# Side-chain chemistry at a nanobody interface with a clostridial nuclease

This site on a nuclease from Clostridia posed a mixed chemical problem. Nonpolar side chains lay beside charged helical surfaces and an exposed loop backbone, so a binder had to bury hydrocarbon while compensating polar groups for the water they lost. All structures and binding outcomes described here were computed predictions, not measurements.

Target sequence: MKDIPLESNIQKDILKYLKSRNDCWFFKAHSGSSYSSKGTPDIIGHYRGLFVGFEVKRPKVGVLSDLQANTIRKINTTGGRAYIVTSVEEVKEILENVG

Starting nanobody: QVQLVESGGGLVQAGASLRLSCAASGSIDSNSIYRMGWYRQAPGKQRELVAAIKATTGSTNYADSVKGRFTISRDRAKNMVYLQMNSLKPEDTAVYYCNFRIWSTSGLTESWGQGTQVTVSS

In silico complex, binder last:
Amino acid sequence: MKDIPLESNIQKDILKYLKSRNDCWFFKAHSGSSYSSKGTPDIIGHYRGLFVGFEVKRPKVGVLSDLQANTIRKINTTGGRAYIVTSVEEVKEILENVG
Amino acid sequence: QVQLVESGGGLVQAGASLRLSCAASGSIDSNSIYRMGWYRQAPGKQRELVAAIKATTGSTNYADSVKGRFTISRDRAKNMVYLQMNSLKPEDTAVYYCNFRIWSTSGLTESWGQGTQVTVSS
Repeated sequence: MKDIPLESNIQKDILKYLKSRNDCWFFKAHSGSSYSSKGTPDIIGHYRGLFVGFEVKRPKVGVLSDLQANTIRKINTTGGRAYIVTSVEEVKEILENVG
Repeated sequence: QVQLVESGGGLVQAGASLRLSCAASGSIDSNSIYRMGWYRQAPGKQRELVAAIKATTGSTNYADSVKGRFTISRDRAKNMVYLQMNSLKPEDTAVYYCNFRIWSTSGLTESWGQGTQVTVSS
């Protein structure tokens, strides 16, 4: 069977891609007291001034918690954008279509 | 519990068009939908993919037999998926099923509609 990539490897590849661009700034959000909000997307920042969050899931085996789903919905209803992604390719597709 | 309801099937002549619709109801978060699609099953055949669309990106995938004739689209706000079927052929006769793939606390889950009959007479 082919190995399903670890979430941390997918996150690393996404961050590498985002850092190669000149129209965005992103960082990996950490779980800790300084962030306090559970459900925060794994990677957050801006794309051309728009707040964007990426929740990273392993293909086929990832789960979405209720806290993650609620946070994504809140971001999307308050003027930001939050997306569930499984690969760098999905991130590229999203940024091509963000208006 | 997600429920999918197809509509728009029927009996038409070869060369005609039909538009299938599928609505999701129940407690569903639009942002959790990963993929929507249409499958079909003709009598005596296995169910096959017709078209799929990734909900977030809009990327589409079509069976070779329908490329250029069928177009999948979605309305993310209404949790709806559509299949515009043009230049219909008798070979397109089948029960058409809607399918959603949805992120959940149990992982990526699938929901299926009960199907809508499409019959294309020569």

Residues were numbered sequentially along each chain, without an antibody scheme. In the starting nanobody's CDR1, Asp29, Asn31 and Tyr34 made polar contacts with target Arg73, Asn76 and Glu90, respectively. CDR2 lay against target Tyr83 and the helix bearing Glu90, Glu93 and Ile94, while CDR3 ran along the target loop around Leu64. Each variant was made from the running best and compared with it.

## The CDR2 edge and position 103

With Thr56Asn in CDR2, predicted affinity increased, and the variant became the running best. Threonine had rested against target Tyr83 and Ile94, whereas asparagine kept only Tyr83, and binder Thr57 lost its hydrogen bond to target Glu93. These losses did not explain the gain.

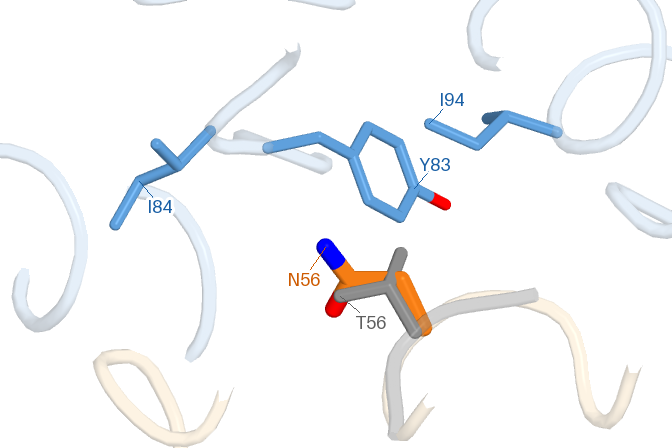
Thr56Asn beside target Tyr83, Ile84 and Ile94, with the old side chain gray, the new one orange and target residues blue. In every panel, a dashed line is a polar contact in that particular model; the text goes by what most predictions agree on, which may be fewer bonds.

Trp103Lys in CDR3 ranked far lower. The tryptophan had packed against target Lys57, Gly62, Leu64, Ile84 and Thr86, and with lysine the nanobody could not be placed reliably. A narrow, charged chain was probably a poor substitute for a broad indole on this largely nonpolar patch.

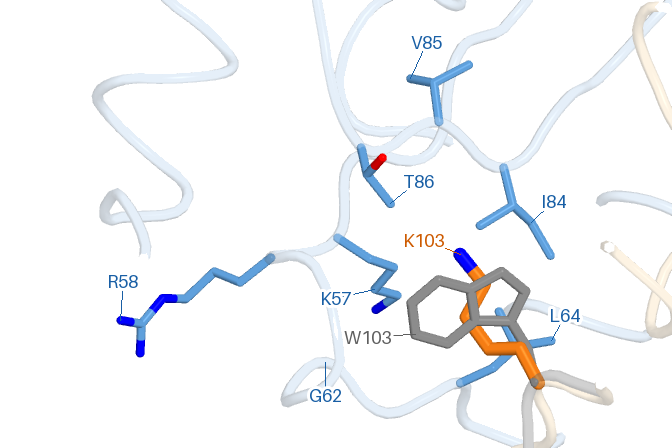
Trp103Lys overlaid on the earlier pose, among target residues including Lys57, Leu64 and Ile84.

Ser59Asn left predicted affinity essentially unchanged and was not adopted. Serine had only grazed target Glu93, and the longer amide formed a hydrogen bond to it. That bond may simply have replaced equally good bonds to water.

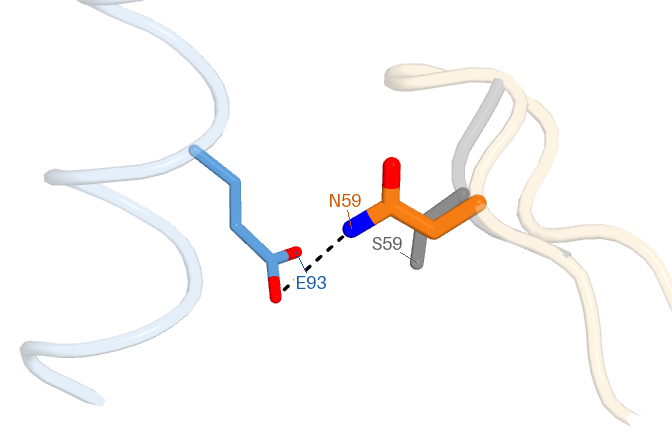
Ser59Asn beside target Glu93.

## Around target Leu64 and the adjoining helix

Ser32Leu in CDR1 gave a better predicted binder and was carried forward. Serine had scarcely reached target Leu64, Ala69 and Ile84, while leucine settled against Leu64 and Ala69. The larger aliphatic group plausibly buried nonpolar surface that the small hydroxyl had left uncovered.

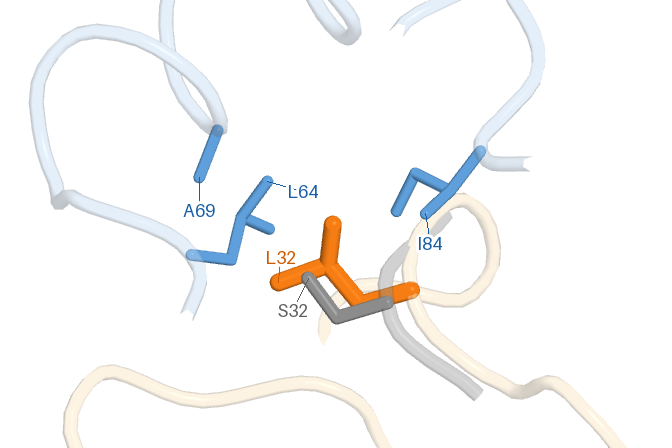
Ser32Leu with target Leu64, Ala69 and Ile84.

At the same position, Leu32Lys decreased predicted affinity sharply. Packing against target Leu64 and Ala69 disappeared, lysine found no lasting partner, and the nanobody bound in a different modelled orientation. Together, serine, leucine and lysine suggested that added length helped here only when it was nonpolar.

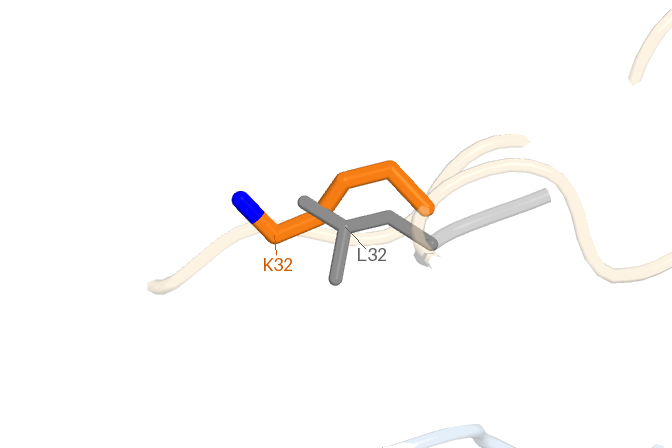
Leu32Lys, with the earlier binder overlaid on the variant's pose and no target residue drawn.

The Ser104Ala variant was expected to be a weaker binder. The main-chain hydrogen bond between this CDR3 residue and target Leu64 gave way to a marginal contact. Binder Thr105 also lost its backbone bond to Leu64, and binder Trp103 withdrew from target Gly62 and Leu64, although binder Thr57 gained contact with target Asn97. Because alanine has the same backbone groups as serine, the hydroxyl may have acted indirectly by shaping the loop.

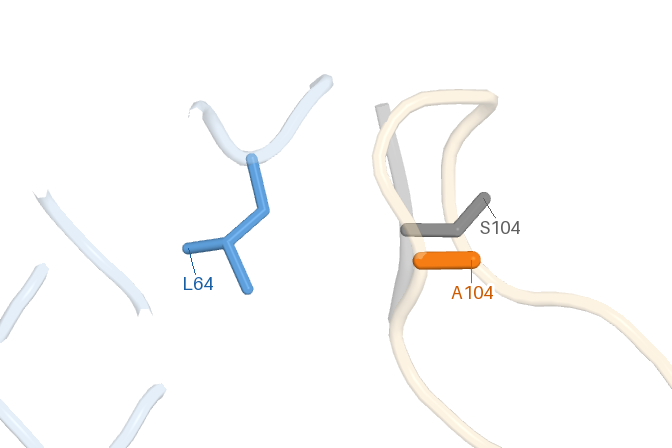
Ser104Ala beside target Leu64.

Asp29Trp produced a far poorer predicted binder. Aspartate had formed a salt bridge with target Arg73, and no dependable complex emerged with tryptophan. Either the lost charge or the added bulk could have been responsible.

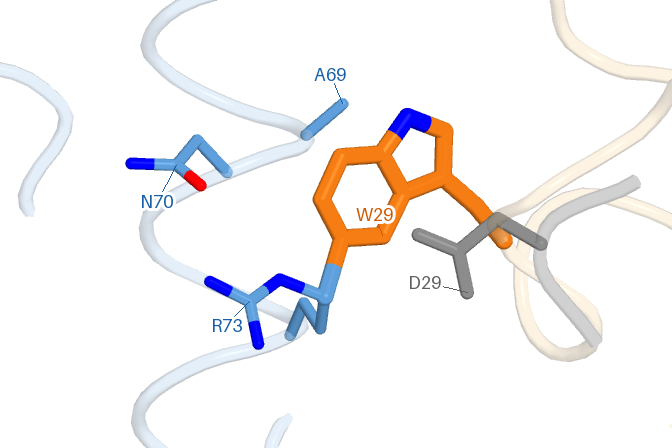
Asp29Trp with target Ala69, Asn70 and Arg73.

Predicted affinity decreased with Thr105Trp. The backbone hydrogen bond to target Leu64 survived, but packing against target Ser65 did not. Compact threonine apparently fitted this loop better than a large ring.

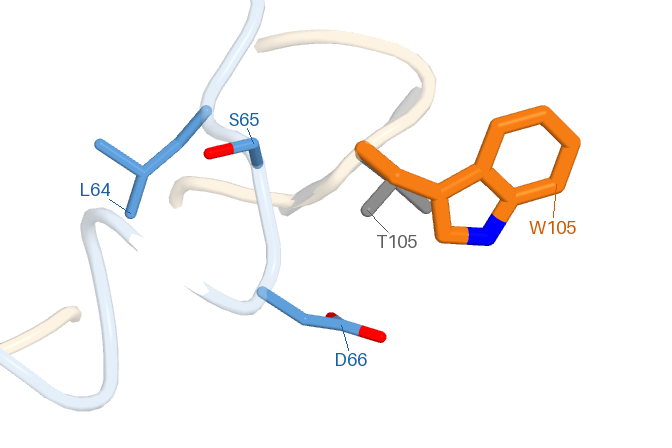
Thr105Trp with target Leu64, Ser65 and Asp66.

Ser104Leu ranked lower than the running best. Leucine merely brushed target Leu64, where serine had made a backbone bond, and binder Thr105 lost its hold on both Leu64 and Ser65 of the target. A small and a large nonpolar replacement had now disrupted the same pairing, which pointed to the missing hydroxyl more than to size.

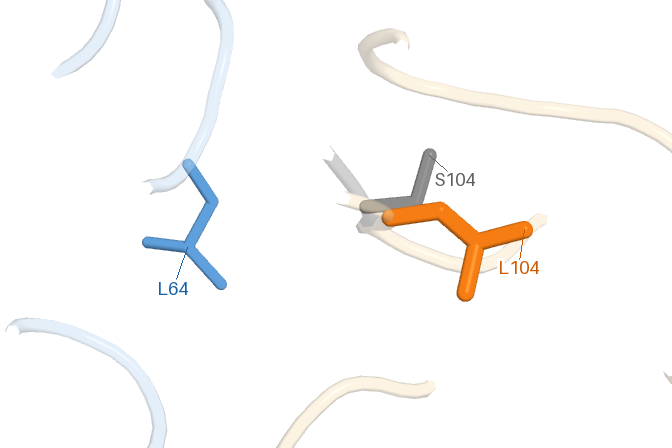
Ser104Leu beside target Leu64.

## The CDR3 loop and position 34

The combination of Tyr34Val, Trp103Ile, Ser106Val and Gly107Lys ranked far lower, and its binding geometry was uncertain. It removed the tyrosine hydrogen bond to target Glu90 and the indole against target Leu64 and Ile84, while enlarging residues that had only skimmed target Val63. Loss of the tryptophan was a plausible cause, but no mutation was isolated.

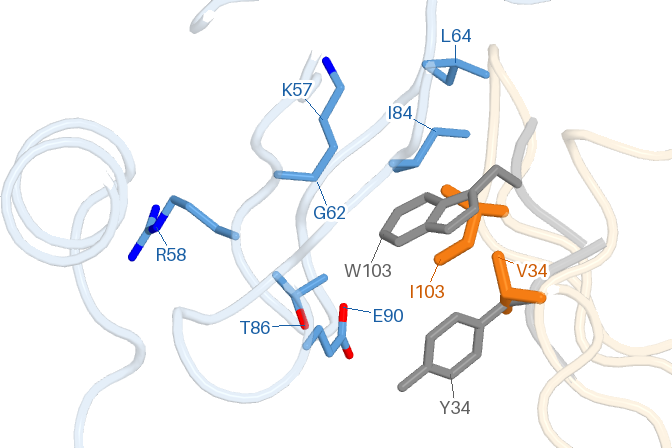
Trp103Ile and Tyr34Val overlaid on the earlier pose, with target residues including Leu64, Ile84 and Glu90.

Together, Tyr34Phe, Thr57Pro, Thr105Asp and Leu108Val greatly decreased predicted affinity and left no trustworthy model of the complex. Phenylalanine lacked the hydroxyl that had bonded to target Glu90, and proline may have distorted CDR2 beside target Glu93 and Ile94. Aspartate put a charge where threonine had met target Ser65, whereas binder Leu108 had hardly touched target Gly62. Their contributions could not be separated.

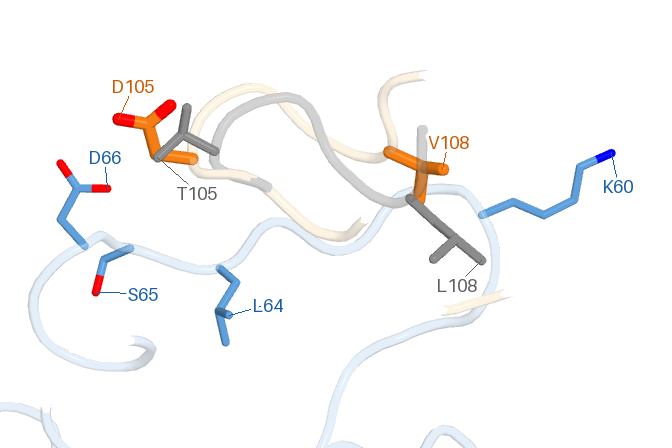
Thr105Asp and Leu108Val with target Lys60, Leu64, Ser65 and Asp66.

Gly107Phe alone was expected to make a much weaker binder. Glycine had made only glancing contact with target Gly62 and Val63, yet the variant had no well-defined placement. Lost contacts could hardly explain this, so the loop may have needed glycine's backbone freedom or lacked room for a ring.

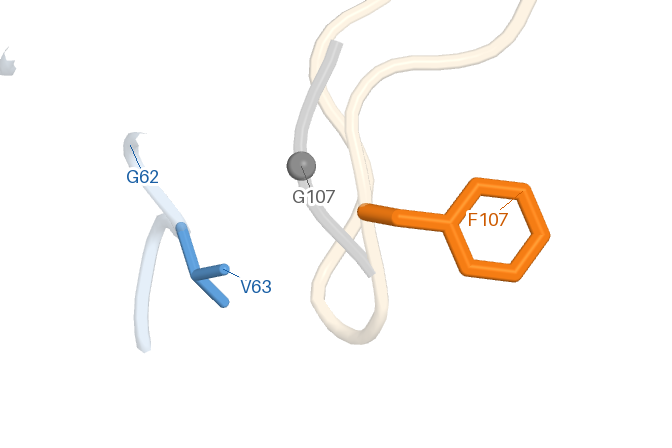
Gly107Phe beside target Gly62 and Val63.

A variant carrying Trp103Glu, Ser104Leu, Thr105Ile and Ser106Phe was a far poorer predicted binder. The original segment had supplied both the indole packing and the backbone pairing with target Leu64, and its replacement yielded no reliable complex. Ser104Leu had already been unfavorable alone, and a carboxylate at position 103 probably added to the cost.

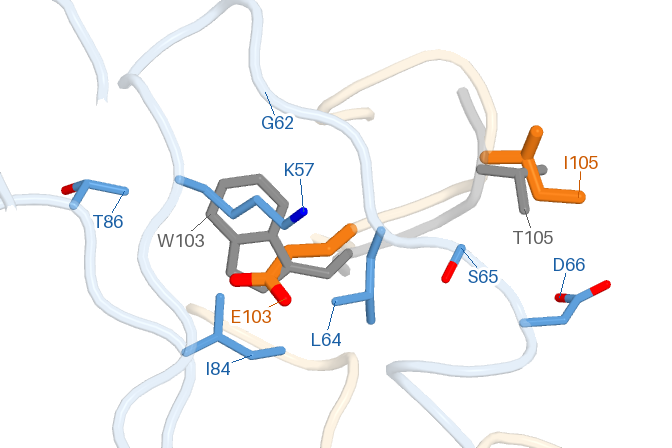
Trp103Glu and Thr105Ile overlaid on the earlier pose, with target residues including Leu64, Ser65 and Ile84.

Tyr34Lys ranked higher and became the running best. Tyrosine had packed against target Glu90 and hydrogen-bonded to it, whereas lysine only approached target Thr86 and Glu90. Elsewhere, binder Asn56 gained a hydrogen bond to the backbone of target Ile84 and contact with target Ile94, and binder Thr57 reached target Asn97. The benefit may have come from closer seating of CDR2 or from general attraction to the acidic helix, since lysine formed no salt bridge in this model.

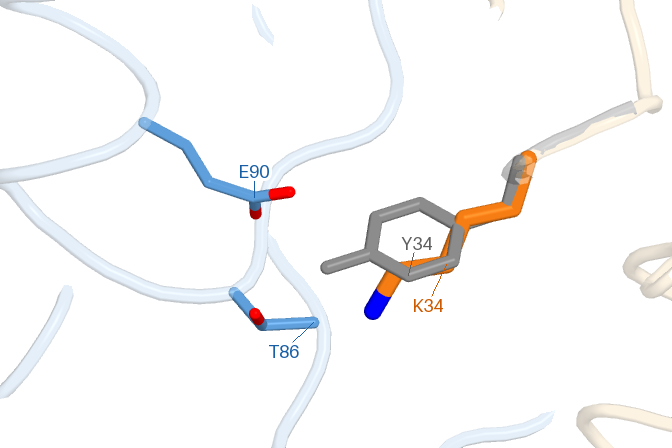
Tyr34Lys with target Thr86 and Glu90.

## Position 31 and the surrounding loops

When Asn31Gln, Lys34Tyr, Trp103Ala and Thr105Asn were combined, predicted affinity fell steeply, and the nanobody's position became uncertain. The mutations lengthened the amide bonded to target Asn76, reversed the favorable change near target Glu90, cut the indole to a methyl group and altered the residue against target Ser65. The result was consistent with a need for binder Trp103, without isolating it.

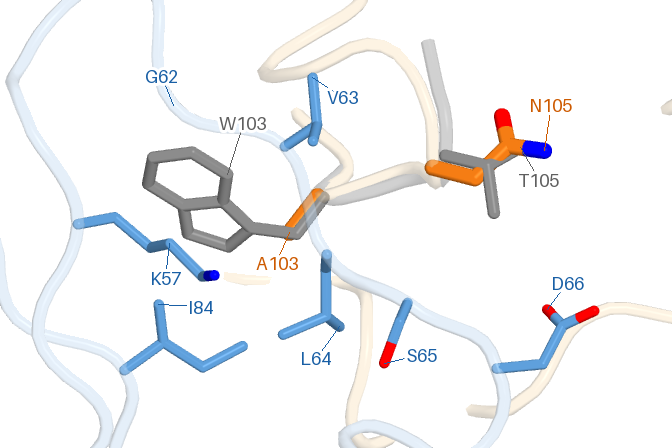
Trp103Ala and Thr105Asn overlaid on the earlier pose, with target residues including Gly62, Leu64, Ser65 and Ile84.

Asn31Tyr, Ala55Gly, Ser59Asn and Ser104Thr together increased predicted affinity, and all were carried forward. Binder Tyr31 exchanged a hydrogen bond to target Asn76 for packing across Asn76 and Thr77, while position 55 still had no steady partner. Position 59 gave up the hydrogen bond that serine had by then formed with target Glu93 and lightly touched target Asn97. Binder Thr104 retained a hydroxyl and the backbone bond to target Leu64.

CDR1 also gained contacts, as its Asp29 packed against target Arg73, Leu32 reached target Ile72, and Lys34 formed a salt bridge with target Glu90. A closer fit of this loop was a reasonable explanation, though no single mutation could be credited.

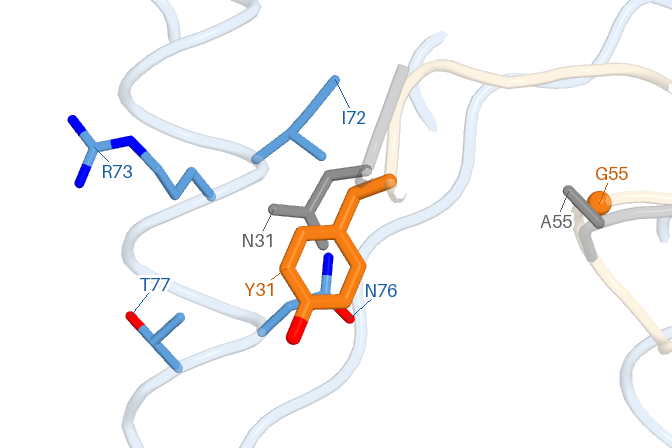
Asn31Tyr and Ala55Gly with target Ile72, Arg73, Asn76 and Thr77.

The variant with Tyr31Ser, Lys34Tyr, Asn56Ser and Asn59Ser ranked far lower. Binder Ser31 and Tyr34 hydrogen-bonded to target Asn76 and Glu90, respectively, and binder Ser59 and Thr57 to target Glu93. However, the ring packing at position 31 and the salt bridge at position 34 were gone, and binder Leu32 left target Ile72. Position 56 lost its bond to target Ile84 and barely reached target Tyr83 and Ile94. New side-chain hydrogen bonds apparently could not repay these losses.

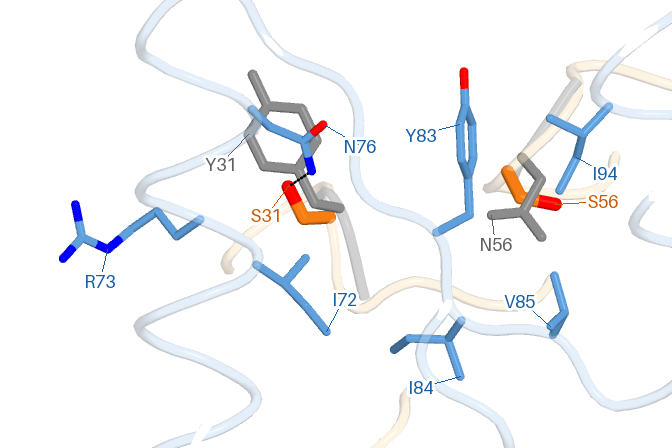
Tyr31Ser and Asn56Ser with target residues including Asn76, Tyr83, Ile84 and Ile94.

## The interface as a whole

The overall best design carried Asn31Tyr, Ser32Leu, Tyr34Lys, Ala55Gly, Thr56Asn, Ser59Asn and Ser104Thr. It ranked far higher than the starting nanobody, and its interface was predicted with confidence.

Final sequence: QVQLVESGGGLVQAGASLRLSCAASGSIDSYLIKRMGWYRQAPGKQRELVAAIKGNTGNTNYADSVKGRFTISRDRAKNMVYLQMNSLKPEDTAVYYCNFRIWTTSGLTESWGQGTQVTVSS

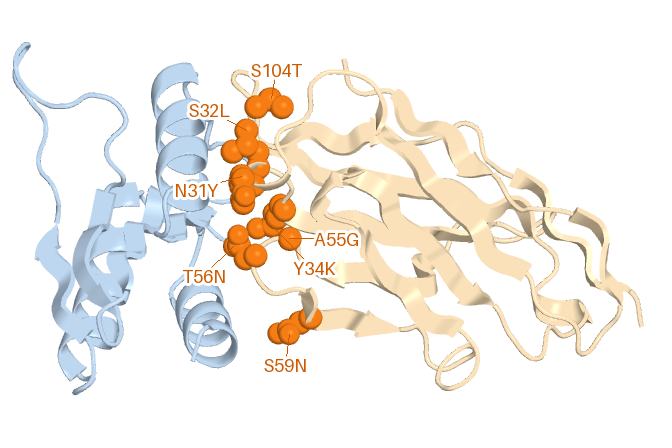
The final complex, with the target pale blue, the binder pale orange and side chains that differ from the start as orange spheres.

The predictions favored a binder that covered the nonpolar surface around target Leu64 with tryptophan at position 103 and leucine at 32. They also favored small hydroxyl-bearing residues at 104 and 105, whose backbones paired with that same target residue, and glycine at 107. Around this center, the preferred design placed Asp29 against target Arg73, Lys34 against target Glu90 and Asn56 against the target strand at Tyr83 and Ile84. Binder Tyr31, Lys54 and Thr57 completed the contacts with the target's helices, although none was tested alone.

The changes to avoid, by these predictions, were lysine at 32 or 103, nonpolar residues at 104, large rings at 29, 105 or 107, and trading packing and a salt bridge for additional surface hydrogen bonds.